# Redesigning an antibody Fv against a RelE/StbE-family toxin, one variant at a time

The target is a type II toxin-antitoxin system mRNA interferase toxin of the RelE/StbE family, from Paracoccaceae; the sequence shown may be one domain of it. Toxins of this family typically slow bacterial growth by cutting messenger RNA.

Target: MPSARPDWTDEARQDLAAIIAYIAADNPAAADAFLDRIIDRTDSLPHHPHAFRKGRLPGTREMVLHPHYILVYAPRADGILILRLLHSARNWP

The binder is an antibody Fv, a VH and a VL domain, numbered here sequentially along each chain.

Starting design: VH: QVQLVQSGAEVKKPGASVKVSCKASGYTSTKPPTNWVRQAPGQGLEWMGWILMDIGLTNYAQKVQGRVTMTADTSTSTAYMDLRSLRSDDTAVYYCARILRPGKREGIDENSVWGQGTTVTVSS VL: DIVMTQTPLSLSVTPGQPASISCKSSQSLLSSNGASGLYWYLQKPGQPPQLLIYEVSNRFSGVPDRFSGSGSGTDFTLKISRVEAEDVGIYYCMQVDLLSSTFGQGTKVEIK

Backbone model:
């Protein structure tokens, strides 16, 4: 039975907060929509943990959230761990 | 129907910390943020911040930044607000609330619900 | 932070007469693509605040139609067409935003 909700690292929460602040500075409604999209997309991950491309780190996968944003996550036996939220042009790690 | 039930009154000395709980009961959604608002005696309402329970994402008002930590336990639908380094001007009634987000309509995930309030008194 | 300024701070009204409360923001609340996050609350004595108006002019469920909101940009108004005894309390405007939210100082409405 898949986990009902992914876990987030502190780094992933900080990434999300920075992105939301950036979007909201120009368009608060767009920031709210992005949060809703993140929640909806991450809620689907436990059902399809391997559906997205392999990530740049071993054991991770990457889901494109927006043309400019990528979610890095690790599927595990006990659920999904969300590791980072990156701007797609960013060199990481 | 969503109901927000808060923990009981607290009396603290300056320099201490207080942690107020806010349990959502009845038909609940954890998707919308839980806001915290306080009101000093005889004074107006002051927004303190919010937590998005499902993610653990928080945002704090500038005035309390650095002294407040908001957390949640999604298994019990309970939000917490921890205020540290208390001062006498932190004496207030503390409310948790669901606030309709701009651009959203009333529904299961969007409602206006306030807890009953928690009185925190800070005195020497 | 956006400063919300209410006038008057106190209002004494004969039952059945209209009342009007002004709320001004230090910055425009008109977003480029979104709704204006200007809300009105009533806090009756001994109770938590209750929502009256959201997004400038939308009445919340169960709020009587004698309450109406209007305005745009920096200037907003709450009107009560005929004040009733149950309308006594403190009225707050609130700017609601994802990054920061702010209340006005409040307007105490009393029956004379």
């Amino acid at each position: 039975m898949p986990s009902a909700r992914p876990d987030w690292t502190d780094e992933a929460r900080q990434d999300l907060a920075a992105i939301i602040a950036y979007i909201a500075a120009d368009n608060p409604a767009a920031a709210d929509a992005f949060l809703d999209r993140i929640i909806d997309r991450t809620d689907s991950l436990p059902h399809h943990p391997h559906a997205f491309r392999k990530g740049r780190l071993p054991g991770t996968r990457e889901m494109v959230l927006h043309p400019h944003y990528i979610l890095v996550y690790a599927p595990r036996a006990d659920g999904i761990l969300i590791l980072r939220l990156l701007h797609s042009a960013r060199n990481w790690p | 129907q969503v109901q927000l039930v808060q923990s009981g009154a607290e009396v603290k000395k300056p320099g201490a910390s207080v942690k107020v709980s806010c349990k959502a009961s009845g038909y609940t959604s954890t998707k919308p943020p839980t806001n915290w608002v306080r009101q000093a005696p005889g004074q107006g309402l002051e927004w303190m911040g919010w937590i998005l329970m499902d993610i653990g994402l928080t945002n704090y008002a500038q005035k309390v930044q650095g002294r407040v930590t908001m957390t949640a336990d999604t298994s019990t639908s309970t939000a917490y607000m921890d205020l540290r380094s208390l001062r006498s001007d932190d004496t207030a009634v503390y409310y948790c609330a669901r606030i309709l987000r701009p651009g959203k309509r009333e529904g299961i995930d969007e409602n206006s619900v306030w807890g009953q309030g928690t009185t925190v008194t800070v005195s020497s | 932070d956006i400063v919300m300024t209410q006038t008057p701070l106190s209002l004494s009204v004969t039952p059945g007469q209209p009342a009007s409360i002004s709320c001004k923001s230090s910055q425009s609340l008109l977003s480029s693509n979104g709704a204006s996050g200007l809300y009105w609350y009533l806090q009756k004595p001994g109770q938590p605040p209750q929502l009256l108006i959201y997004e400038v002019s939308n009445r919340f469920s169960g709020v009587p139609d004698r309450f109406s909101g209007s305005g745009s940009g920096t200037d907003f108004t709450l009107k009560i067409s005929r004040v009733e005894a149950e309308d006594v309390g403190i009225y707050y405007c609130m700017q609601v935003d994802l990054l920061s939210s702010t209340f006005g100082q409040g307007t105490k409405v009393e029956i004379k």

The site is mostly helical. Leu16, Ala17, Ile20, Ala21, Ala24, Leu35 and Ile39 offer greasy surface, while Asp32, Asp36, Asp40 and Asp43 add negative charge. Arg5 and Arg13 are positive, and Trp8 and Asn27 sit in loops. In the starting design, VH Arg101 and Lys104 form salt bridges with Asp36, VH Lys31 pairs with Asp40, and leucines from both chains cover the greasy patches.

Every structure and every shift in binding below comes from computation; nothing was measured at the bench. Each variant is compared with the running best, which changes only when a variant beats it.

## 1. D54S in VH

Q: VH Asp54, in CDR-H2, faces target Arg5. What happens when a small neutral serine takes its place?

A: Computed binding goes up, and D54S becomes part of the running best. Asp54 made a salt bridge with Arg5; Ser54 only rests against it. Meanwhile VH Arg101 adds a salt bridge with Asp32 to the one it has with Asp36. That extra pairing may outweigh the lost one, though the contacts don't settle the matter.

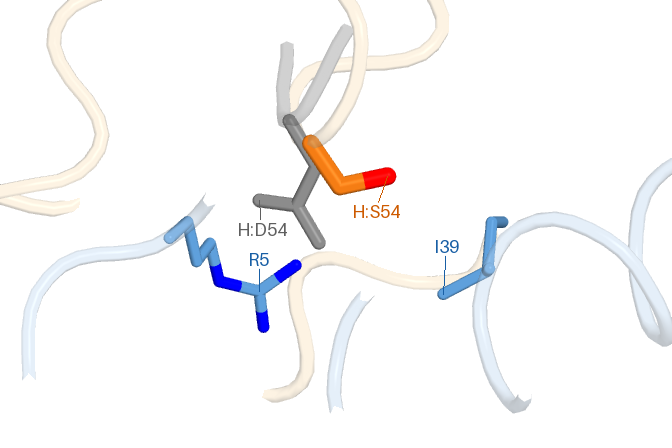
VH D54S beside target Arg5 and Ile39, with the old side chain in gray, the new one in orange and the target's residues in blue. Throughout, dashed lines are the polar contacts of just the one model drawn; only those that persist from model to model count as bonds in the text.

## 2. L57W + R101Y in VH, N33V in VL

Q: Can two aromatic replacements in VH and a greasy one in VL be accommodated together?

A: Computed binding goes down sharply, so the running best stays. Before the change, VH Leu57 in CDR-H2 lies against Leu16 and Ala17, VH Arg101 in CDR-H3 pairs with Asp32 and Asp36, and VL Asn33 in CDR-L1 just reaches Ala29. The variant has no reliably predicted arrangement on the target, so its new contacts can't be read, and the fall can't be pinned on any one replacement.

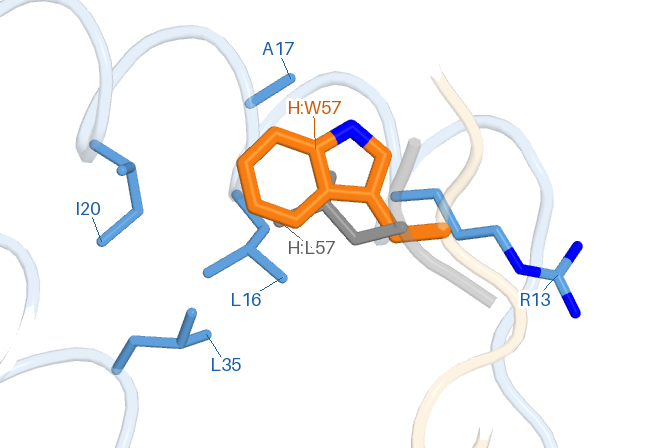
VH L57W near target Arg13, Leu16, Ala17, Ile20 and Leu35.

## 3. R101Y in VH

Q: What does the tyrosine at VH position 101 do by itself?

A: It sends computed binding down by a large margin, and the running best keeps its arginine. Arg101 bridges Asp32 and Asp36; Tyr101 merely grazes Asp32. VH Lys104 gains a salt bridge with Asp32, and VL Ser32 a hydrogen bond to Asn27, but these don't rescue the variant. The likely reason is charge: tyrosine has no positive charge to offer two aspartates.

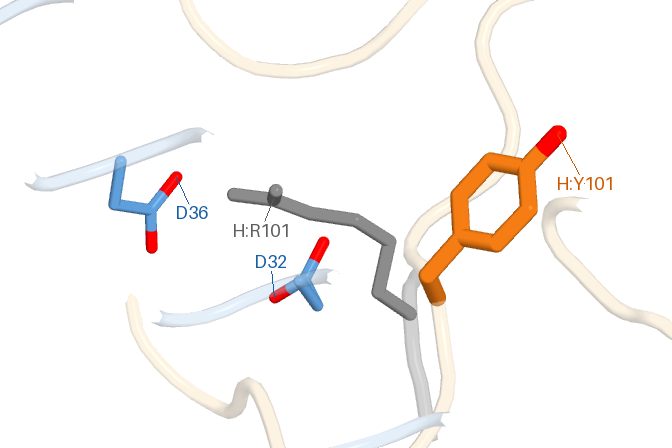
VH R101Y facing target Asp32 and Asp36.

## 4. I55Q + G56E in VH, L98H in VL

Q: How does the site respond to more polar side chains at two neighboring CDR-H2 positions and one in CDR-L3?

A: Computed binding goes down steeply, and none of the three is kept. In the running best, VH Ile55 packs against Trp8, Leu16 and Ile39, and its backbone hydrogen-bonds to Arg13. VH Gly56 lightly touches Arg13, and VL Leu98 covers Ile20, Ala31 and Leu35. No dependable pose emerges for the variant. Trading greasy side chains for polar ones over greasy surface may be costly, but the shares of the three replacements remain unknown.

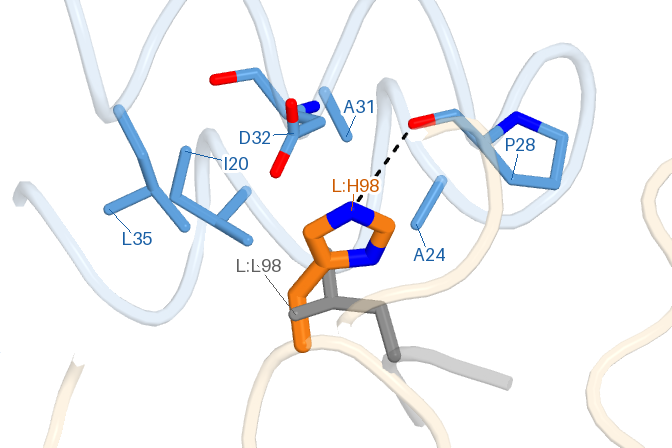
VL L98H near target Ile20, Ala24, Pro28, Ala31, Asp32 and Leu35.

## 5. T30N in VH, S32P in VL

Q: VH Thr30, in CDR-H1, hydrogen-bonds to Arg5, while VL Ser32, in CDR-L1, hovers near Asp26 and Asn27. What do asparagine and proline do in their places?

A: Computed binding goes up, and both replacements join the running best. VH Asn30 now hydrogen-bonds to Asp43 instead of Arg5, and VL Pro32 settles against Asn27. VH Ile55 loses its contact with Ile39. Asparagine's polar amide suits a partner such as Asp43, which may help, but the two changes arrive together and can't be credited separately.

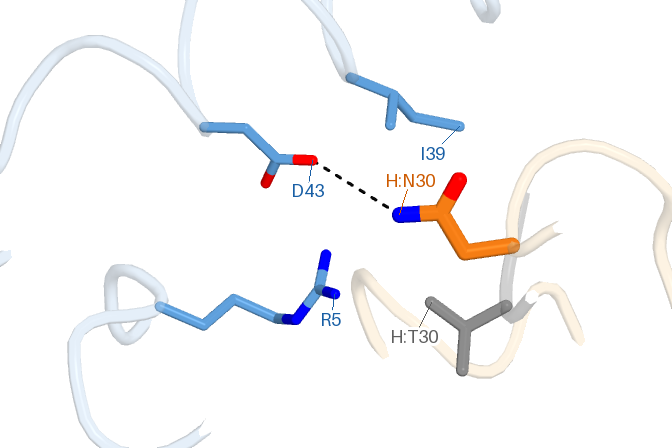
VH T30N with target Arg5, Ile39 and Asp43.

## 6. P33L in VH, S31W + A35I in VL

Q: Three positions with no steady contact to the target receive larger greasy side chains. Does the added bulk find anything to hold?

A: Some of it does, and computed binding goes up; all three replacements are carried forward. VL Trp31, in CDR-L1, lies against Pro28 and Ala29. VH Leu33, in CDR-H1, only brushes Leu35, and VL Ile35 still touches nothing steadily. Elsewhere, VH Leu52 gains contact with Leu35, while VL Leu98 shifts from Leu35 to Asp32. The broad tryptophan contact is a plausible contributor, not a proven one.

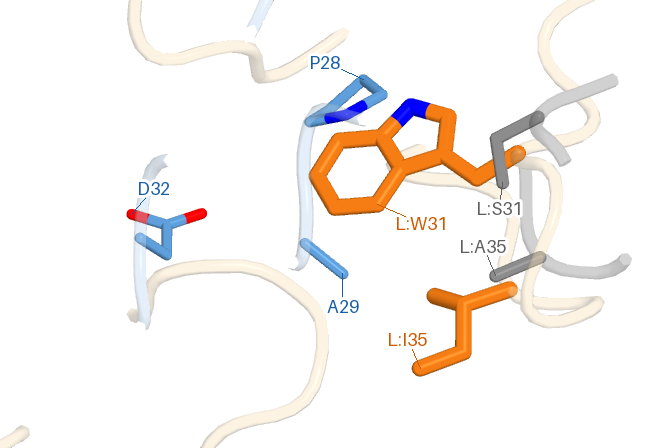
VL S31W and A35I near target Pro28, Ala29 and Asp32.

## 7. L52R + S54T in VH, L99V in VL

Q: Would a positive charge in CDR-H2 exploit the acidic helix, with smaller adjustments at VH 54 and VL 99?

A: Arginine does find the charge, yet computed binding goes down a long way and the running best is unchanged. VH Arg52 forms a salt bridge with Asp36 and stays against Ile39, but gives up Leu52's contact with Leu35. VH Thr54 packs on Arg5, and VL Val99, in CDR-L3, keeps Ala24 but loses Ala21. VH Lys31 also leaves Ile39. Losing greasy contact may matter here, though three replacements are mixed together.

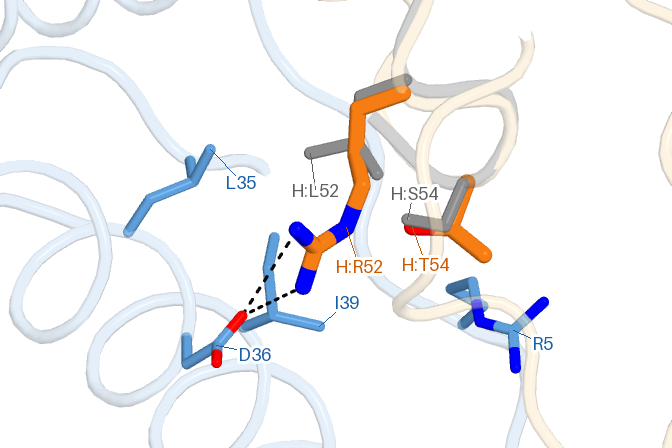
VH L52R and S54T with target Arg5, Leu35, Asp36 and Ile39.

## 8. P32V in VH, P32S + L99V in VL

Q: Here VL 99 again becomes valine, VL 32 returns to the serine of the starting design, and VH Pro32 becomes valine. How does this set fare?

A: Computed binding goes up, and all three become part of the running best. VL Ser32 hydrogen-bonds to Asn27, where Pro32 only packed on it. VL Val99 touches Ala21 and Ala24 more lightly than leucine did, and VH 32 has no steady contact either way. VH Arg101 adds a hydrogen bond to the backbone of Asp32, and VH Lys104 a salt bridge with Asp32. The stronger polar network may explain the gain, but not which replacement brings it.

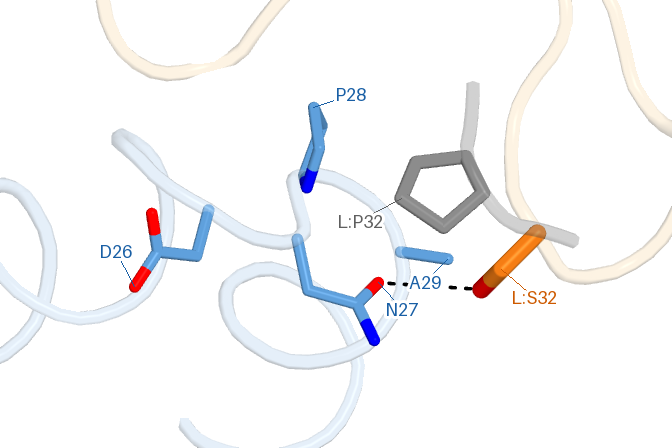
VL P32S near target Asp26, Asn27, Pro28 and Ala29.

## 9. N30T + V32A in VH, I35P in VL

Q: What if VH 30 goes back to threonine, alongside changes at two positions that don't steadily touch the target?

A: Computed binding goes down, so the running best stands. VH Asn30 packs on Arg5 and Ile39 and hydrogen-bonds to Asp43; Thr30 keeps only Arg5. VH Ala32 makes no steady contact, and VL Pro35 just reaches Ala29. VH Arg101 loses its hydrogen bond to the Asp32 backbone, and VL Trp31 its contact with Asp32. The missing polar contact with Asp43 may contribute, but the trial doesn't isolate it.

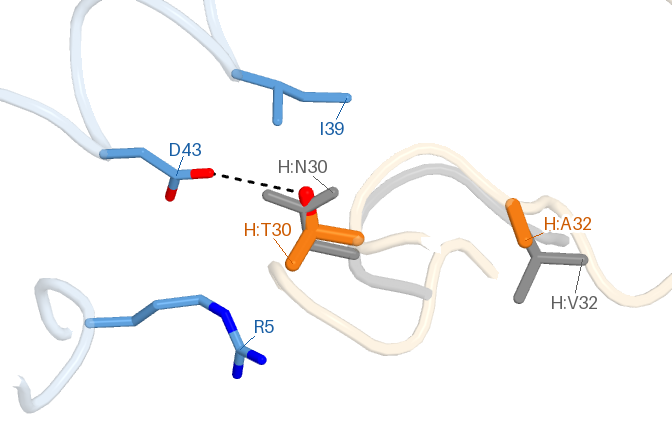
VH N30T and V32A with target Arg5, Ile39 and Asp43.

## 10. L98Q in VL

Q: Can glutamine replace VL Leu98, which rests on Asp32 and Leu35 from CDR-L3?

A: Not without a cost: computed binding goes down, and leucine remains in the running best. Gln98 hydrogen-bonds to the backbone of Pro28 and packs on Pro28 and Ala31, but leaves Asp32 and Leu35. VH Arg101 also drops its hydrogen bond to the Asp32 backbone. A polar side chain is probably a poorer match than leucine for this largely greasy patch.

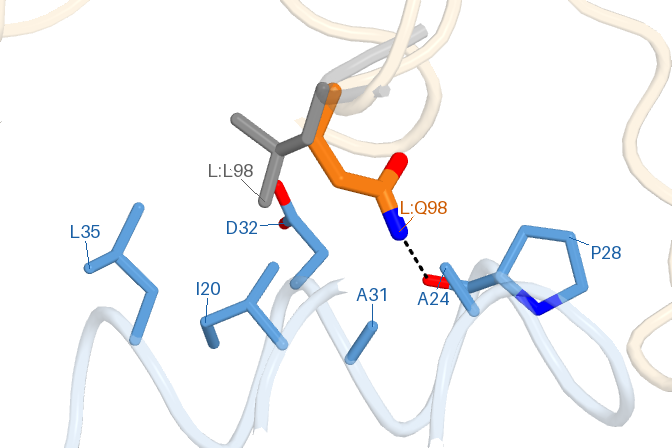
VL L98Q near target Ile20, Ala24, Pro28, Ala31, Asp32 and Leu35.

## 11. P102T in VH

Q: VH Pro102 sits next to the key-charge position 101 in CDR-H3 but only skims Asp32. Does threonine change much?

A: Computed binding holds level, and the running best keeps proline. Thr102 skims Asp32 just as lightly. VH Asn30 loses its packing on Arg5, with no visible effect on the outcome. A side chain with so little contact probably has little to gain or lose.

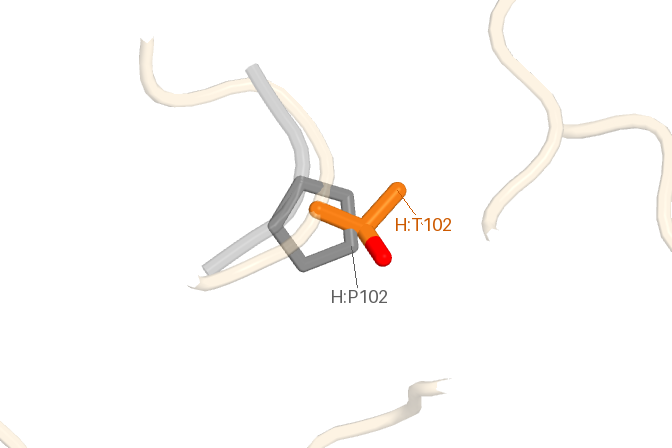
VH P102T, with no target residue close enough to be drawn.

## 12. N30Q + I55N + R101T in VH

Q: What follows from changing one residue in each of the three VH binding loops?

A: Computed binding goes down heavily, and the running best is retained. The originals do varied work: Asn30 hydrogen-bonds to Asp43, Ile55 packs on Trp8 and reaches Arg13 through its backbone, and Arg101 bridges Asp32 and Asp36. The variant yields no trustworthy pose to compare. Threonine's lack of charge at 101 is a likely part of the problem, but the other two replacements can't be cleared or blamed.

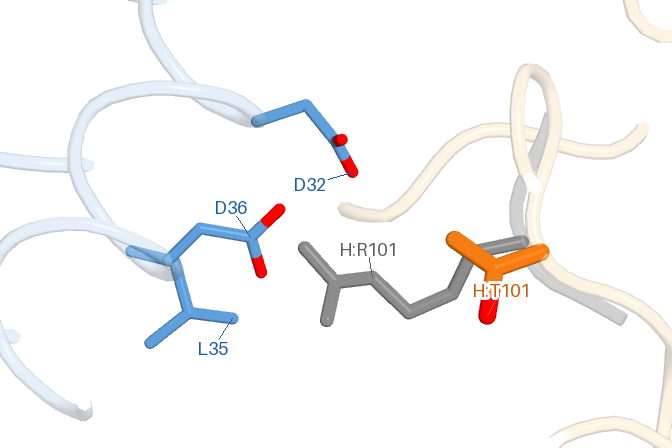
VH R101T, laid onto the earlier design's pose, near target Asp32, Leu35 and Asp36.

## 13. K31R + S54D in VH

Q: Do a bulkier positive side chain in CDR-H1 and a restored aspartate in CDR-H2 strengthen the charged contacts?

A: They add salt bridges, yet computed binding goes down and neither is kept. Lys31 pairs with Asp40; Arg31 pairs with both Asp40 and Asp43. Asp54 regains its bridge to Arg5. However, Arg31 also crowds Arg5, and VH Asn30 loses all its contacts, including the hydrogen bond to Asp43. Like charges close together may offset the new pairings, though the two replacements aren't separated.

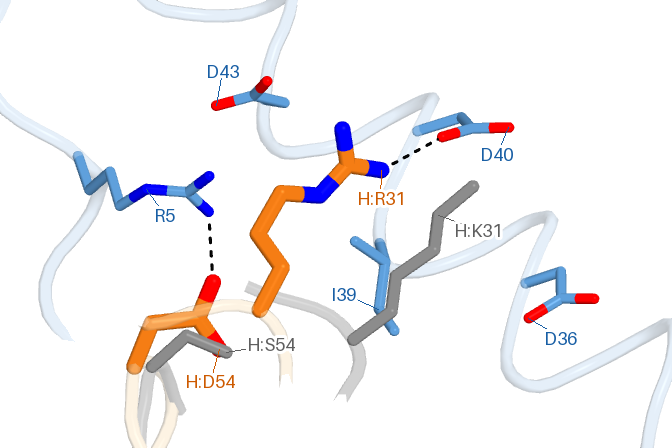
VH K31R and S54D with target Arg5, Asp36, Ile39, Asp40 and Asp43.

## 14. N30Q in VH, L98G in VL

Q: How do a longer amide at VH 30 and a glycine at VL 98 perform as a pair?

A: Computed binding goes down dramatically, leaving the running best in place. VH Gln30 still packs on Arg5 but loses Ile39 and the hydrogen bond to Asp43. VL Gly98 has no steady contact, where Leu98 met Asp32 and Leu35. With no side chain, glycine can't fill leucine's place, which probably hurts; how much glutamine adds is unclear.

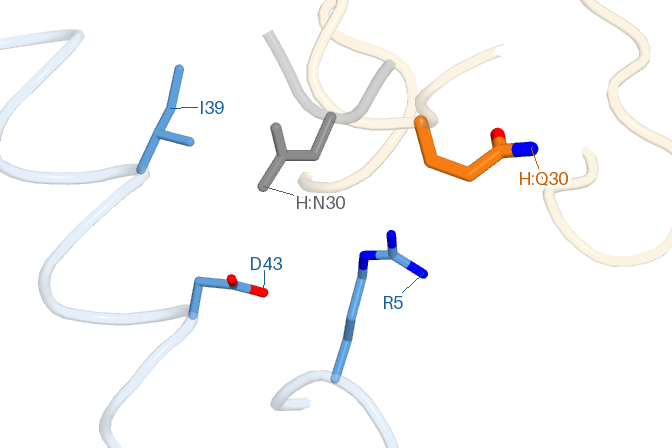
VH N30Q with target Arg5, Ile39 and Asp43.

## 15. I55Y in VH, V99I in VL

Q: Both replacements are larger than what they replace. Does reaching more of the target pay off?

A: More contacts do appear, but computed binding goes down greatly, and the running best stays put. VH Tyr55 keeps Trp8 and the backbone hydrogen bond to Arg13, then adds Ile39 and hydrogen bonds to Thr42 and Asp43. VL Ile99 packs on Ile20, Ala21 and Ala24. In exchange, VH Asn30 loses Ile39 and VH Leu57 loses Ala17. These modest losses don't account for so large a fall.

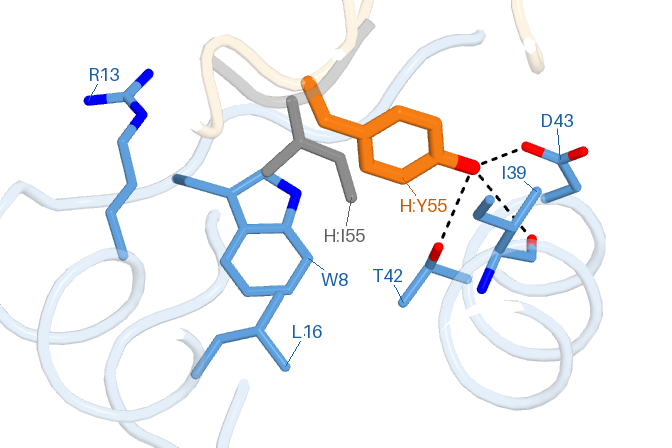
VH I55Y near target Trp8, Arg13, Leu16, Ile39, Thr42 and Asp43.

## 16. L57M in VH

Q: VH Leu57 packs on Leu16 and Ala17. Is methionine an adequate substitute?

A: It appears so: computed binding is essentially unchanged, and the running best keeps leucine. Met57 covers the same two residues, though VH Asn30 loses its packing on Arg5. Both side chains are greasy and similar in size, which probably explains the even result.

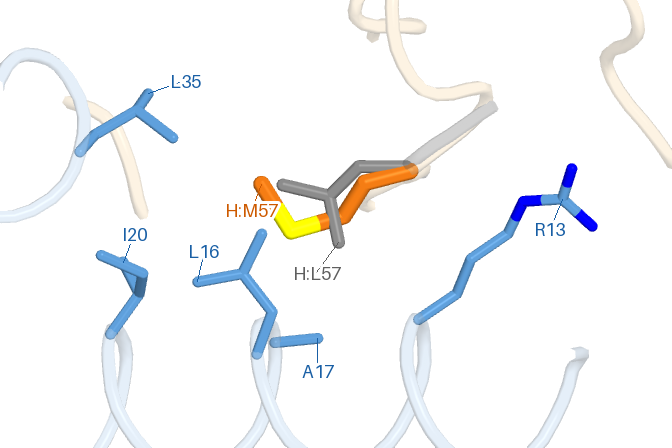
VH L57M with target Arg13, Leu16, Ala17, Ile20 and Leu35.

## 17. G56L in VH

Q: VH Gly56 barely meets Arg13. Does a leucine there improve the grip?

A: Computed binding stays about where it was, so glycine is kept. Leu56 packs on Arg13, and neighboring Leu57 touches it too. The added contact earns no predicted benefit, perhaps because a greasy side chain has little to offer a charged arginine.

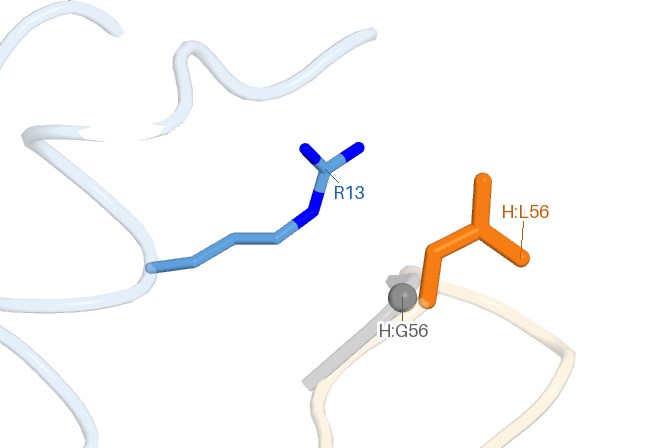
VH G56L beside target Arg13.

## The overall best

The best design is the one reached with P32V in VH and P32S + L99V in VL. Its computed binding is far above that of the starting design, and its predicted interface is confident.

Final design: VH: QVQLVQSGAEVKKPGASVKVSCKASGYTSNKVLTNWVRQAPGQGLEWMGWILMSIGLTNYAQKVQGRVTMTADTSTSTAYMDLRSLRSDDTAVYYCARILRPGKREGIDENSVWGQGTTVTVSS VL: DIVMTQTPLSLSVTPGQPASISCKSSQSLLWSNGISGLYWYLQKPGQPPQLLIYEVSNRFSGVPDRFSGSGSGTDFTLKISRVEAEDVGIYYCMQVDLVSSTFGQGTKVEIK

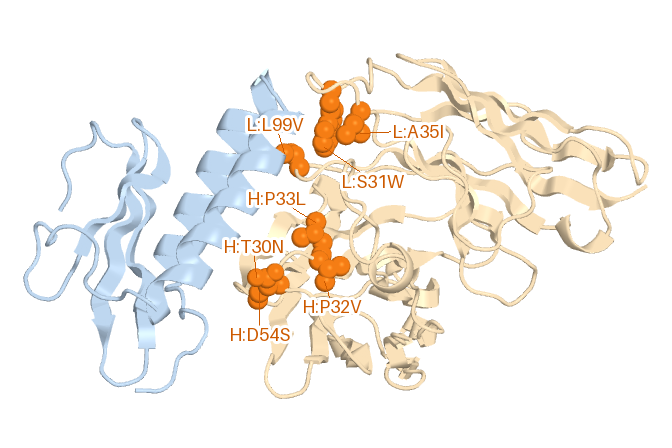
The whole final complex, with the target in pale blue, the binder in pale orange and the side chains that differ from the start as orange spheres.

## What this target wants from a binder

The predictions favor positive charge facing Asp32 and Asp36. VH Arg101 is the clearest case: tyrosine alone costs a great deal there, and threonine appears only in a failing group. VH Lys104 bridges the same aspartates but is never varied. At VH 31, lysine serves Asp40 well; arginine, tested only alongside S54D, brings like charge near Arg5.

Greasy contact matters as well. VL 98 favors leucine, since glutamine alone lowers computed binding and histidine and glycine appear only in losing groups. VH 57 accepts leucine or methionine. VH Ile55 is best left alone on present evidence, although its replacements are always tested in company. VH Leu52 also belongs to the greasy surface, with arginine there doubtful.

For VH 30, asparagine reaching Asp43 looks favorable, and for VL 31, tryptophan against Pro28 and Ala29; both rest on grouped changes. At VH 54, serine alone outperforms aspartate, so a salt bridge to Arg5 isn't essential. VH 56 and 102 tolerate the single changes tried.

The predictions advise against removing the charge at VH 101, putting polar side chains at VL 98, or counting contacts as proof of better binding.